The binder covers a surface of strands, loops and a little helix on its target, a methionine--tRNA ligase from the TACK group of archaea. Acidic, basic and nonpolar side chains all lie within this site. The target sequence may represent a single domain of the enzyme.

Target: MSNITYDDFAKLDLRVAKIIETEPIPGKSRIIKGTIDLGDDKRDVIIGGAQYYQPEDLVGKTVIVIANLEPKKMAGVESNAMLLAADVDDKPFWLTVNEDVPLGSPIK

The binder is a 117-residue nanobody (VHH) with three binding loops, CDR1, CDR2 and CDR3.

Starting design: QLQLVESGGGLVQAGGSMRLSCAASGSIRYAVMGWHRQAPGKQRELVAAIDVGGTEYDDSVKGRFTISRDNTKNTVYLQMNSLKVEDTAVYYCARERFNYFEFIYYWGQGTQVTVSS

In silico complex, binder last:
Amino acid sequence: MSNITYDDFAKLDLRVAKIIETEPIPGKSRIIKGTIDLGDDKRDVIIGGAQYYQPEDLVGKTVIVIANLEPKKMAGVESNAMLLAADVDDKPFWLTVNEDVPLGSPIK
Amino acid sequence: QLQLVESGGGLVQAGGSMRLSCAASGSIRYAVMGWHRQAPGKQRELVAAIDVGGTEYDDSVKGRFTISRDNTKNTVYLQMNSLKVEDTAVYYCARERFNYFEFIYYWGQGTQVTVSS
């Protein structure tokens, strides 16, 4: 284990977003395509753990994302953000906020 | 660290049955678990997988093999019926994880299944 500096943490662009749409990926049962709203920007993302949830568990959910990951393309979807989750035995439990806040609000 | 230990392999006559077991050192409740096999000179291939959403089988084993699990014993099973010589392989238990566009597999040591004609 090693500590990181605050400057290392400050490199992360963590934002409040909302999942506004999900769409199955043909031939894939464990990942799904999502669209997130960051307030001033909307992005496609790959969401893992699709086998654990129904669309109604996801669409409309306020989530925390990292918005400055290097882009990655998989199954025809380009993803340059990732939802943050607690990982409990491979099942993701999505991080959120305790009250409504503007989309795109930074996390510190 | 999760450890996977396979058992139940051995020699069996064609047409026979065999049950493989995979004991995990930790919880498999939400895990994606599977059985893969590798015949001599062949690539390792998926045989069957199980998660909370159901089961999945390679076409070559559908109707003959059944994957199941017992979460209270942290154990995954592969029931193999109507065995064929072509099923001869080392069978590996696997835990699959998806981590940002990569599927990562944690493997057991394998158990040999030999089907004689």
């Amino acid at each position: 284990m090693s500590n990181i500096t605050y400057d290392d943490f400050a490199k992360l662009d963590l934002r409040v977003a909302k999942i506004i749409e999900t769409e199955p990926i043909p031939g894939k049962s464990r990942i799904i395509k999502g669209t997130i709203d960051l307030g001033d920007d909307k992005r496609d993302v790959i969401i893992g753990g699709a086998q654990y949830y129904q669309p109604e568990d996801l669409v409309g959910k306020t989530v925390i994302v990292i918005a400055n990951l290097e882009p990655k393309k998989m199954a025809g979807v380009e993803s340059n953000a990732m939802l943050l989750a607690a990982d409990v035995d491979d099942k993701p439990f999505w991080l959120t906020v305790n009250e409504d806040v503007p989309l795109g609000s930074p996390i510190k | 660290q999760l450890q996977l230990v396979e058992s139940g392999g051995g020699l069996v006559q064609a047409g026979g049955s065999m049950r493989l077991s995979c004991a995990a050192s930790g919880s498999i409740r939400y895990a994606v678990m599977g059985w893969h096999r590798q015949a001599p000179g062949k690539q390792r291939e998926l045989v069957a997988a199980i998660d909370v959403g159901g089961t999945e089988y390679d076409d070559s084993v559908k109707g003959r093999f059944t994957i199941s699990r017992d979460n209270t014993k942290n154990t995954v099973y592969l029931q193999m019926n109507s065995l064929k010589v072509e099923d001869t392989a080392v069978y590996y238990c696997a835990r699959e994880r998806f981590n940002y566009f990569e599927f990562i597999y944690y493997w057991g040591q394998g158990t040999q299944v030999t089907v004689s004609s």

Residues are numbered sequentially along each chain, not by an antibody scheme. Every structure and every verdict on binding here is computed, and none is measured. Each trial is compared with the template, meaning the best design so far. The first template is the starting design, which cannot be placed on the target with confidence.

Trial 1 puts asparagine in place of Ser27 and serine in place of Ala31, both in CDR1, where the old residues have no dependable contacts to describe. In silico, the pair should raise affinity for the target. The binder now takes a defined position, with Asn27 against the target's Asp89 and Ser31 hydrogen-bonded to the neighbouring Asp90. Compact polar side chains probably suit this acidic loop, though the trial cannot divide the credit. Both mutations enter the template.

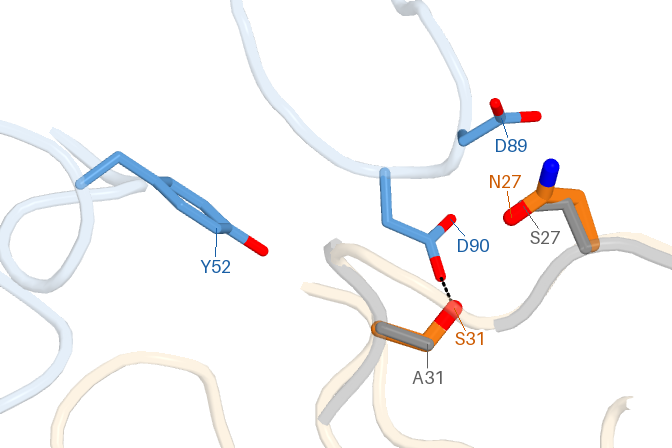
Asparagine in place of Ser27 and serine in place of Ala31 near the target's Tyr52, Asp89 and Asp90, with old side chains gray, new ones orange and target residues blue. The close-ups each come from a single predicted structure, whose polar contacts are dashed; the text goes by what most predictions agree on, which may be fewer bonds.

Trial 2 puts glutamate in place of Arg97, a CDR3 residue that forms salt bridges with the target's Asp87 and Asp90. With this mutation, affinity is predicted to decrease. The variant has no reliable placement, plausibly because a negative charge now faces two carboxylates. Arg97 stays.

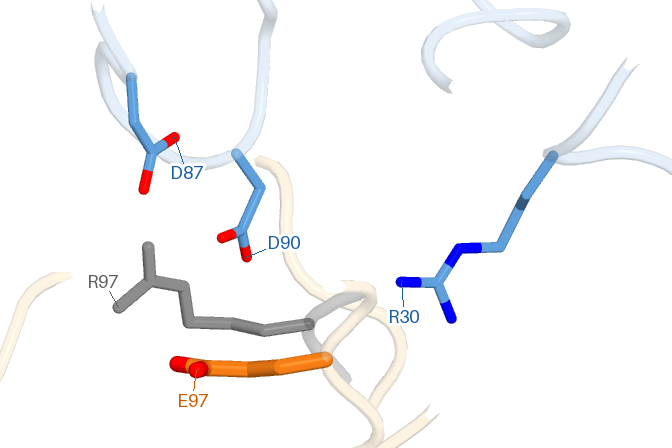
Glutamate in place of Arg97, with the target's Arg30, Asp87 and Asp90.

Trial 3 combines isoleucine in place of Tyr30 with asparagine in place of Ser31. In CDR1, Tyr30 lies against the target's Tyr52, Asp89 and Lys91 and makes a backbone hydrogen bond to that tyrosine, while Ser31 bonds to the target's Asp90. This binder is expected to bind less avidly than the template. Its position becomes uncertain. Losing the aromatic ring or enlarging the serine could be responsible, and neither mutation is kept.

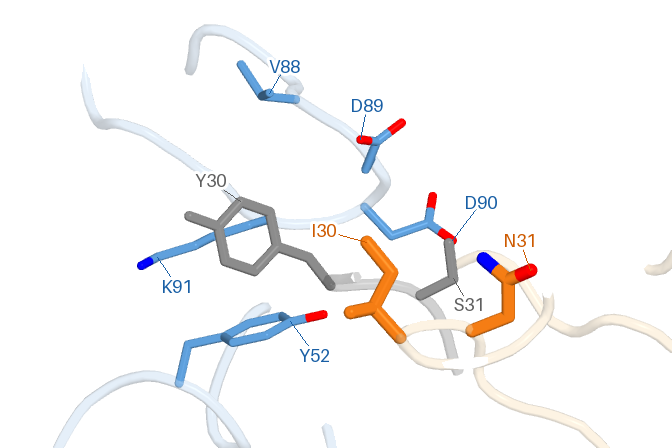
Isoleucine in place of Tyr30 and asparagine in place of Ser31, beside the target's Tyr52 and Val88 through Lys91.

Trial 4 puts alanine in place of Gly53, a CDR2 residue with no consistent target contact. In silico, this should raise affinity. Ala53 only grazes the target's Gln51, but in CDR3, Tyr100 gains contact with the target's Lys72, and Phe101 with its Met74. Alanine allows fewer backbone conformations than glycine and may steady the binder, since the local contact seems too slight to explain the gain. Ala53 joins the template.

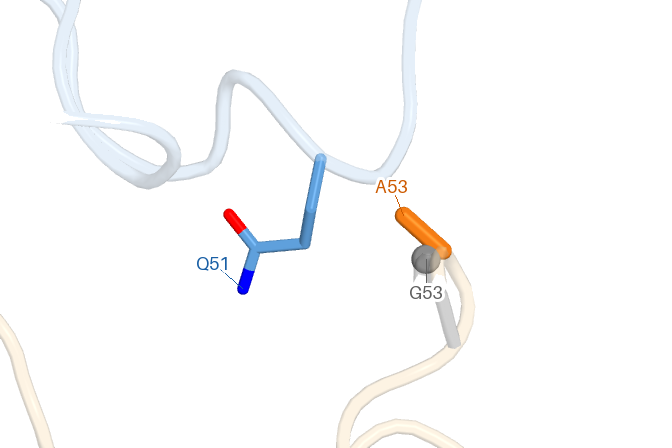
Alanine in place of Gly53, near the target's Gln51.

Trial 5 puts arginine in place of Ser31, which rests against the target's Asp90 and hydrogen-bonds to it. With this mutation, predicted affinity falls sharply. No trustworthy arrangement of the complex emerges. A positive charge might seem suited to an acidic loop, but the long side chain probably cannot fit where serine does. Ser31 stays.

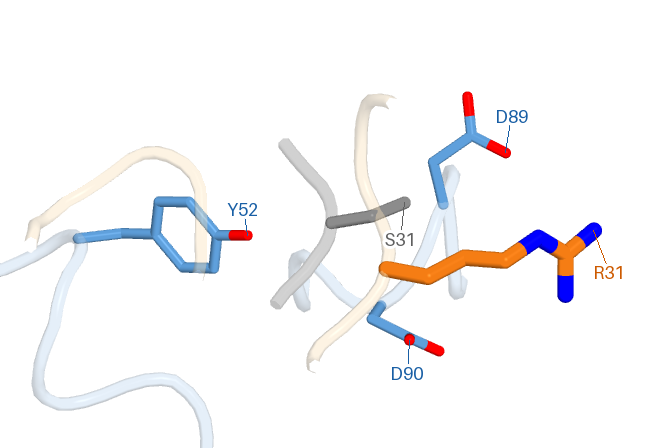
Arginine in place of Ser31, with the target's Tyr52, Asp89 and Asp90.

Trial 6 puts asparagine in place of Phe103, whose ring reaches from CDR3 to the target's Ile31 and Met74. The binder is expected to bind far less avidly than the template. It no longer settles in a clear position. A small amide is presumably a poor substitute for a broad ring against two nonpolar side chains, and the mutation is dropped.

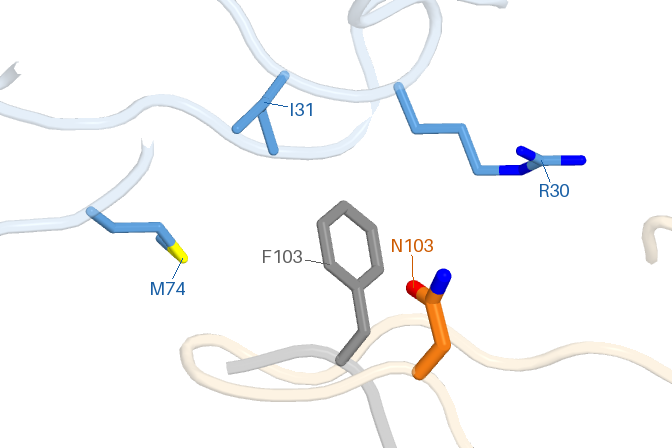
Asparagine in place of Phe103, beside the target's Arg30, Ile31 and Met74.

Trial 7 puts lysine in place of Arg95, a CDR3 salt-bridge partner of the target's Asp90. In silico, this should lower affinity greatly. Lysine keeps the bridge, yet the binder's Phe101 loses contact with the target's Met74. Charge alone appears insufficient: arginine's reach and flat guanidinium group may help position CDR3, although the contacts hardly explain so large a loss. Arg95 stays.

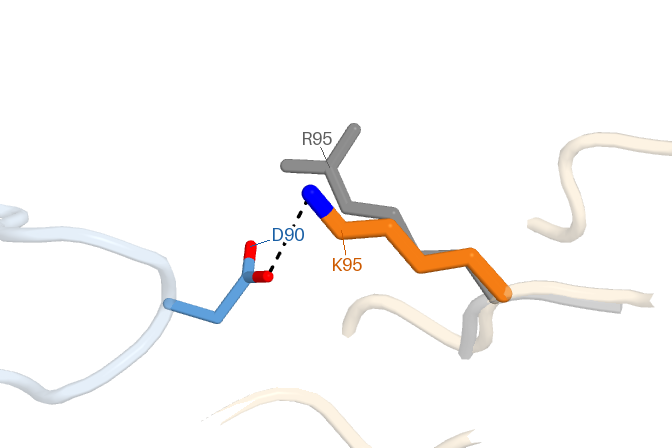
Lysine in place of Arg95, with the target's Asp90.

Trial 8 puts asparagine in place of Tyr30, the CDR1 residue lying against the target's Tyr52, Asp89 and Lys91. With this mutation, affinity is expected to decrease. Asn30 keeps those contacts and adds a hydrogen bond to the backbone of the target's Val88, while Asn27 gains one to its Asp89. In CDR3, however, Tyr100 parts from the target's Lys72, and Phe101 from its Ile46 and Met74. The lost packing probably outweighs the new bonds, and Tyr30 is retained.

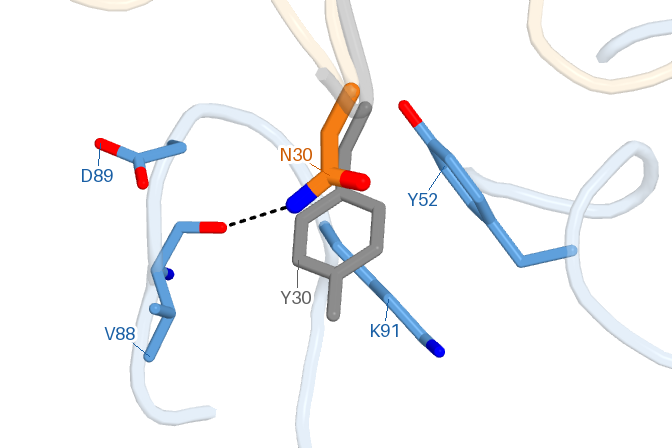
Asparagine in place of Tyr30, among the target's Tyr52, Val88, Asp89 and Lys91.

Trial 9 alters CDR2 with aspartate in place of Ala49 and threonine in place of Asp51. Ala49 just brushes the target's Arg30, whereas Asp51 forms a salt bridge with it and touches the target's Gln51. This binder is predicted to bind less avidly than the template. Asp49 takes over the bridge and Thr51 keeps the glutamine contact. However, the binder's Glu56 loses its own bridge to that arginine, and Phe103 trades the target's Ile31 for Arg30. Moving the charge may disturb its neighbours, and the pair is set aside.

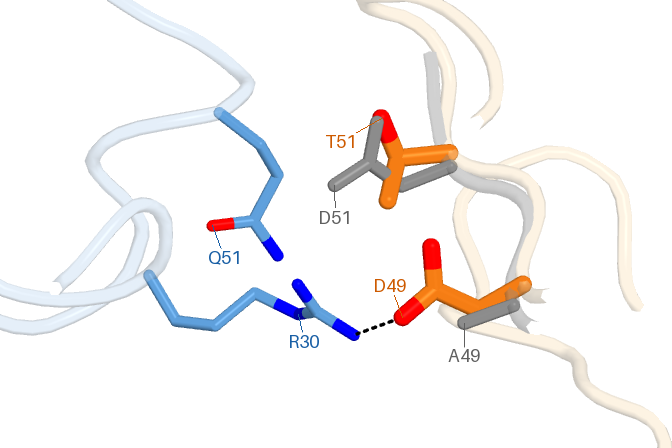
Aspartate in place of Ala49 and threonine in place of Asp51, with the target's Arg30 and Gln51.

Trial 10 puts leucine in place of Tyr100, a CDR3 residue in contact with the target's Leu69, Lys72 and Met82. In silico, this should lower affinity substantially. The variant cannot be positioned reliably. Leucine is hydrophobic but lacks tyrosine's flat ring and hydroxyl, so this patch probably needs more than a greasy side chain. Tyr100 stays.

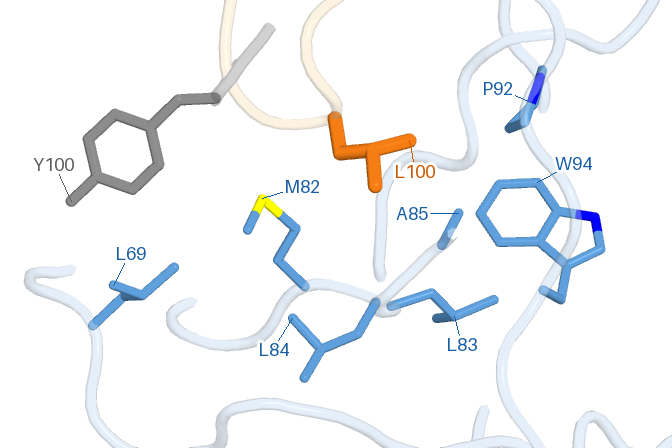
Leucine in place of Tyr100, laid onto the template's pose, with target residues including Leu69, Met82 and Trp94.

Trial 11 tests asparagine in place of Ser31 alone, replacing the hydroxyl that bonds to the target's Asp90. With this mutation, affinity is predicted to drop steeply. The binding arrangement becomes unclear. Asparagine can also donate hydrogen bonds, so size or geometry is the likely problem. This mutation could by itself account for the loss in trial 3, and it is not kept.

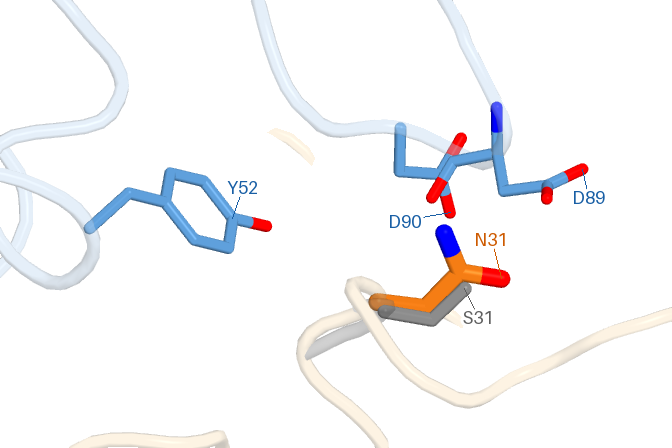
Asparagine in place of Ser31, laid onto the template's pose near the target's Tyr52, Asp89 and Asp90.

Trial 12 puts alanine in place of Ser31, restoring the starting residue opposite the target's Asp90. The binder is expected to bind much less avidly than the template. Ala31 only skims the target's Asp89 and Asp90, and the binder's Arg29 loses its salt bridge to Asp89. New packing of Tyr30 on the target's Val88 and Arg97 on its Asp90 does not compensate. Being small is apparently not enough without the hydroxyl, and serine remains.

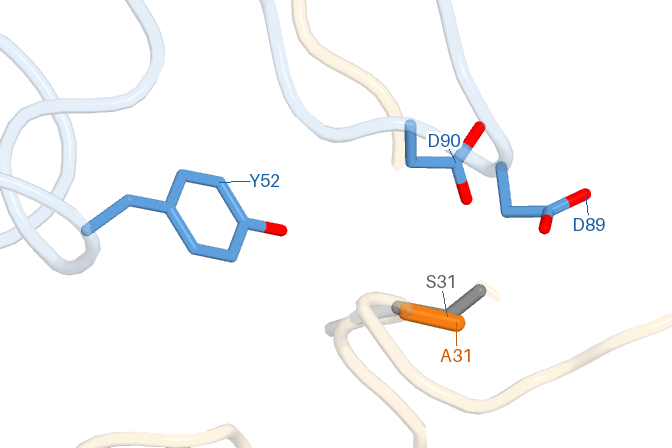
Alanine in place of Ser31, beside the target's Tyr52, Asp89 and Asp90.

Trial 13 puts serine in place of Val32, a CDR1 residue that leans on the target's Arg30. In silico, this should lower affinity markedly. No dependable complex results. Valine may support the arginine and hold it toward the binder's acidic residues, which a smaller polar group would do poorly. Val32 stays.

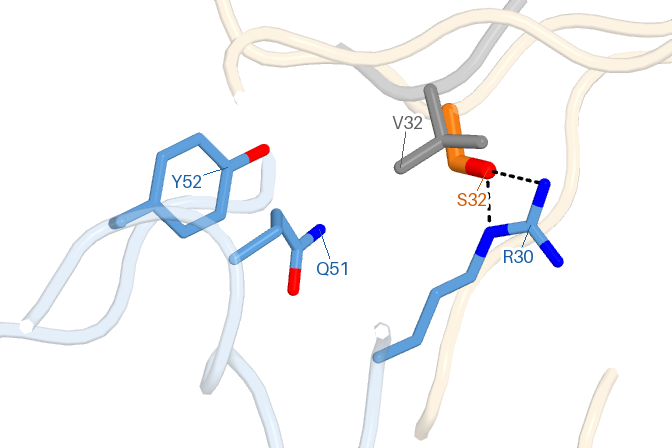
Serine in place of Val32, with the target's Arg30, Gln51 and Tyr52.

Trial 14 puts tryptophan in place of Arg29, the CDR1 residue that forms a salt bridge with the target's Asp89. With this mutation, a large decrease in affinity is expected. The binder's placement is left in doubt. The indole removes a complementary charge and adds rigid bulk, either of which could matter beside the acidic loop. The template is unchanged.

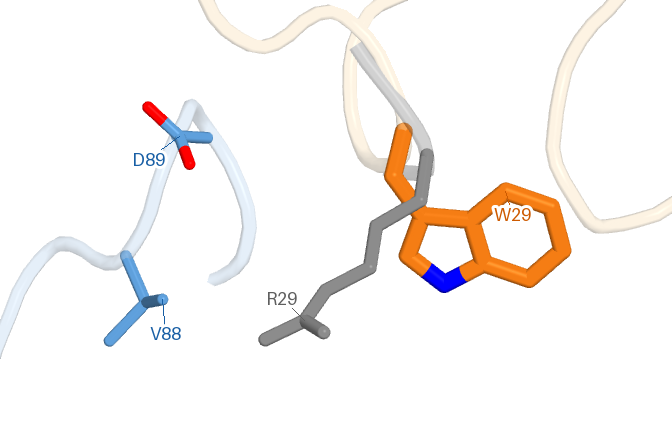
Tryptophan in place of Arg29, near the target's Val88 and Asp89.

Trial 15 puts serine in place of Asn27, returning to the starting residue where CDR1 rests on the target's Asp89. This binder is predicted to bind far less avidly than the template. It has no clear position, perhaps because serine is too short to keep that contact. Together with trial 12, this suggests that both mutations from trial 1 matter in this template. Asn27 stays.

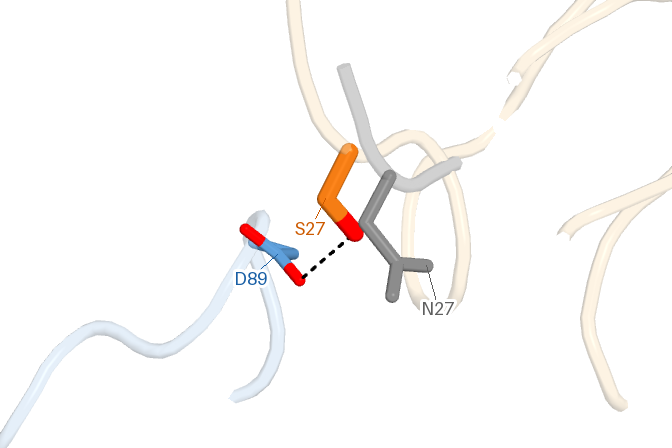
Serine in place of Asn27, with the target's Asp89.

Trial 16 puts tryptophan in place of Glu56, which reaches from CDR2 to form a salt bridge with the target's Arg30. In silico, this should lower affinity considerably. The complex is no longer well defined. A large neutral ring cannot replace the ion pair and may crowd the arginine's other partners. Glu56 is retained.

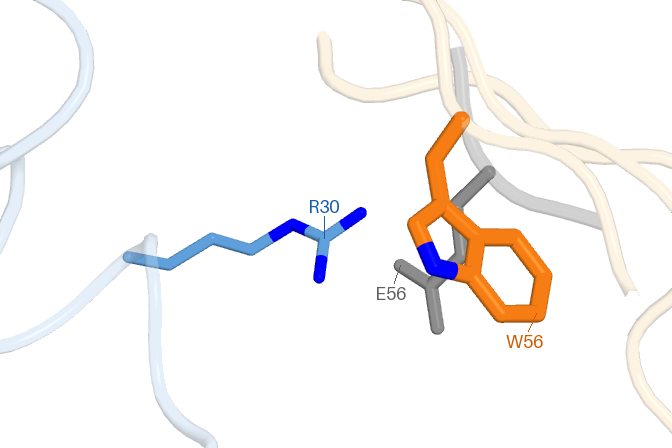
Tryptophan in place of Glu56, beside the target's Arg30.

Trial 17 combines glutamine in place of Ala49 with alanine in place of Asp51. These CDR2 residues respectively graze the target's Arg30 and form a salt bridge with it, and Asp51 also meets the target's Gln51. With this pair, predicted affinity decreases greatly. No reliable placement remains. Unlike trial 9, nothing replaces the lost negative charge, which may explain the heavier cost, although glutamine's bulk could contribute. Neither mutation is kept.

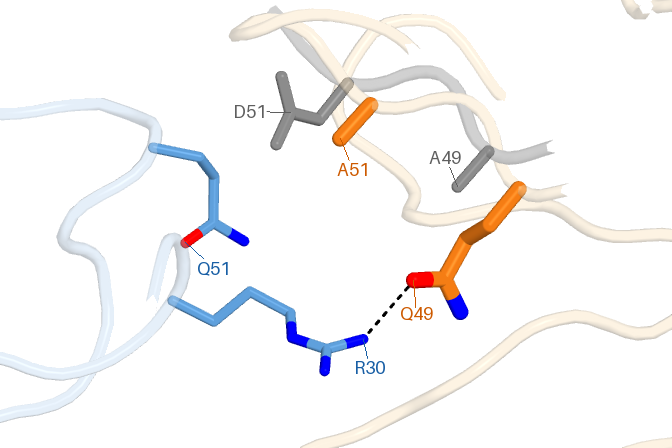
Glutamine in place of Ala49 and alanine in place of Asp51, near the target's Arg30 and Gln51.

Trial 18 puts alanine in place of Phe101, a CDR3 residue that contacts the target's Ile46, Lys72, Met74 and Ser79. The binder is expected to bind more avidly than the template. Ala101 keeps only the contact with Lys72, while the binder's Glu102 gains a salt bridge to that lysine. Removing the ring may let the loop settle so that the charges meet, apparently outweighing the lost packing. Ala101 enters the template.

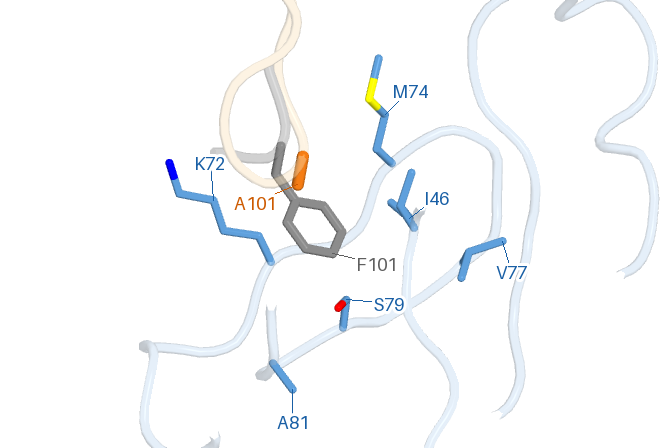
Alanine in place of Phe101, with target residues including Ile46, Lys72, Met74 and Ser79.

Trial 19 combines asparagine in place of Ser31 with glutamate in place of Phe98. Ser31 bonds to the target's Asp90, and Phe98, in CDR3, covers its Ile31, Ile46, Gly48 and Met74. In silico, the pair should lower affinity sharply. The binder's position is unresolved. A carboxylate probably suits that nonpolar patch poorly, but Asn31 alone is very costly in trial 11, so glutamate's share is unknown. Both are dropped.

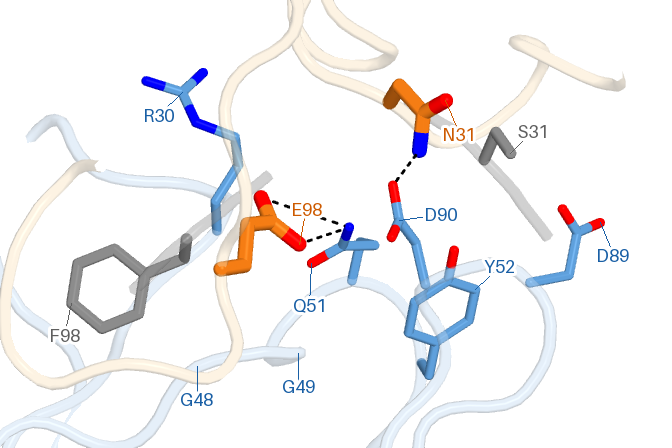
Asparagine in place of Ser31 and glutamate in place of Phe98, with target residues including Arg30, Gly48, Tyr52 and Asp90.

The best design overall is that of trial 18, carrying Asn27, Ser31, Ala53 and Ala101. Its interface is modelled with confidence, and it is predicted to bind far better than the starting design.

Final design: QLQLVESGGGLVQAGGSMRLSCAASGNIRYSVMGWHRQAPGKQRELVAAIDVAGTEYDDSVKGRFTISRDNTKNTVYLQMNSLKVEDTAVYYCARERFNYAEFIYYWGQGTQVTVSS

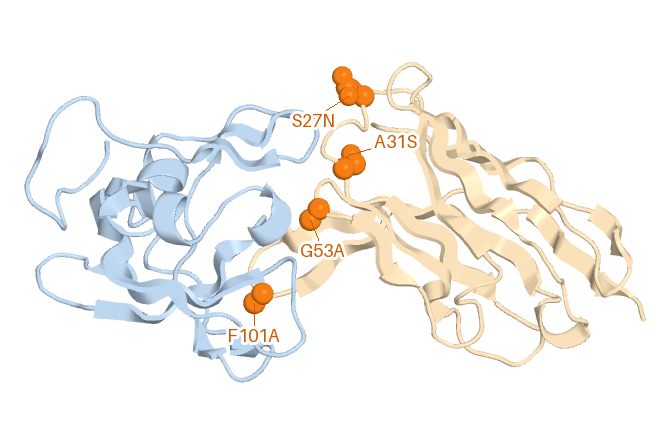
The whole final complex, with the target pale blue, the binder pale orange and side chains that differ from the start as orange spheres.

The predictions favor a binder that complements two oppositely charged regions. The target's Asp87, Asp89 and Asp90 are met by binder arginines at 29, 95 and 97, with asparagine at 27 and the small hydroxyl-bearing serine at 31. Beside them, the binder's Tyr30 spans the target's Tyr52, Asp89 and Lys91. The target's Arg30 calls for acidic partners, supplied by the binder's Asp51, Glu56 and Glu96, with nonpolar support from Val32.

For the nonpolar patches, the predictions favor aromatic CDR3 residues: Phe103 against the target's Ile31 and Met74, and Tyr100 against its Leu69 and Met82, with hydrogen bonds to the target backbone at Glu70 and Ser79. The binder's Phe98 also covers nonpolar surface, though it is never tested alone. Alanine is preferred to glycine at binder position 53 and to phenylalanine at 101, where the adjacent Glu102 then pairs with the target's Lys72.

The predictions argue against removing or reversing the paired charges, substituting lysine at binder position 95, enlarging Ser31 or removing its hydroxyl, and giving up the rings at 30, 100 and 103. They also favor judging the interface as a whole, since a hydrogen bond gained in one loop can come with packing lost in another.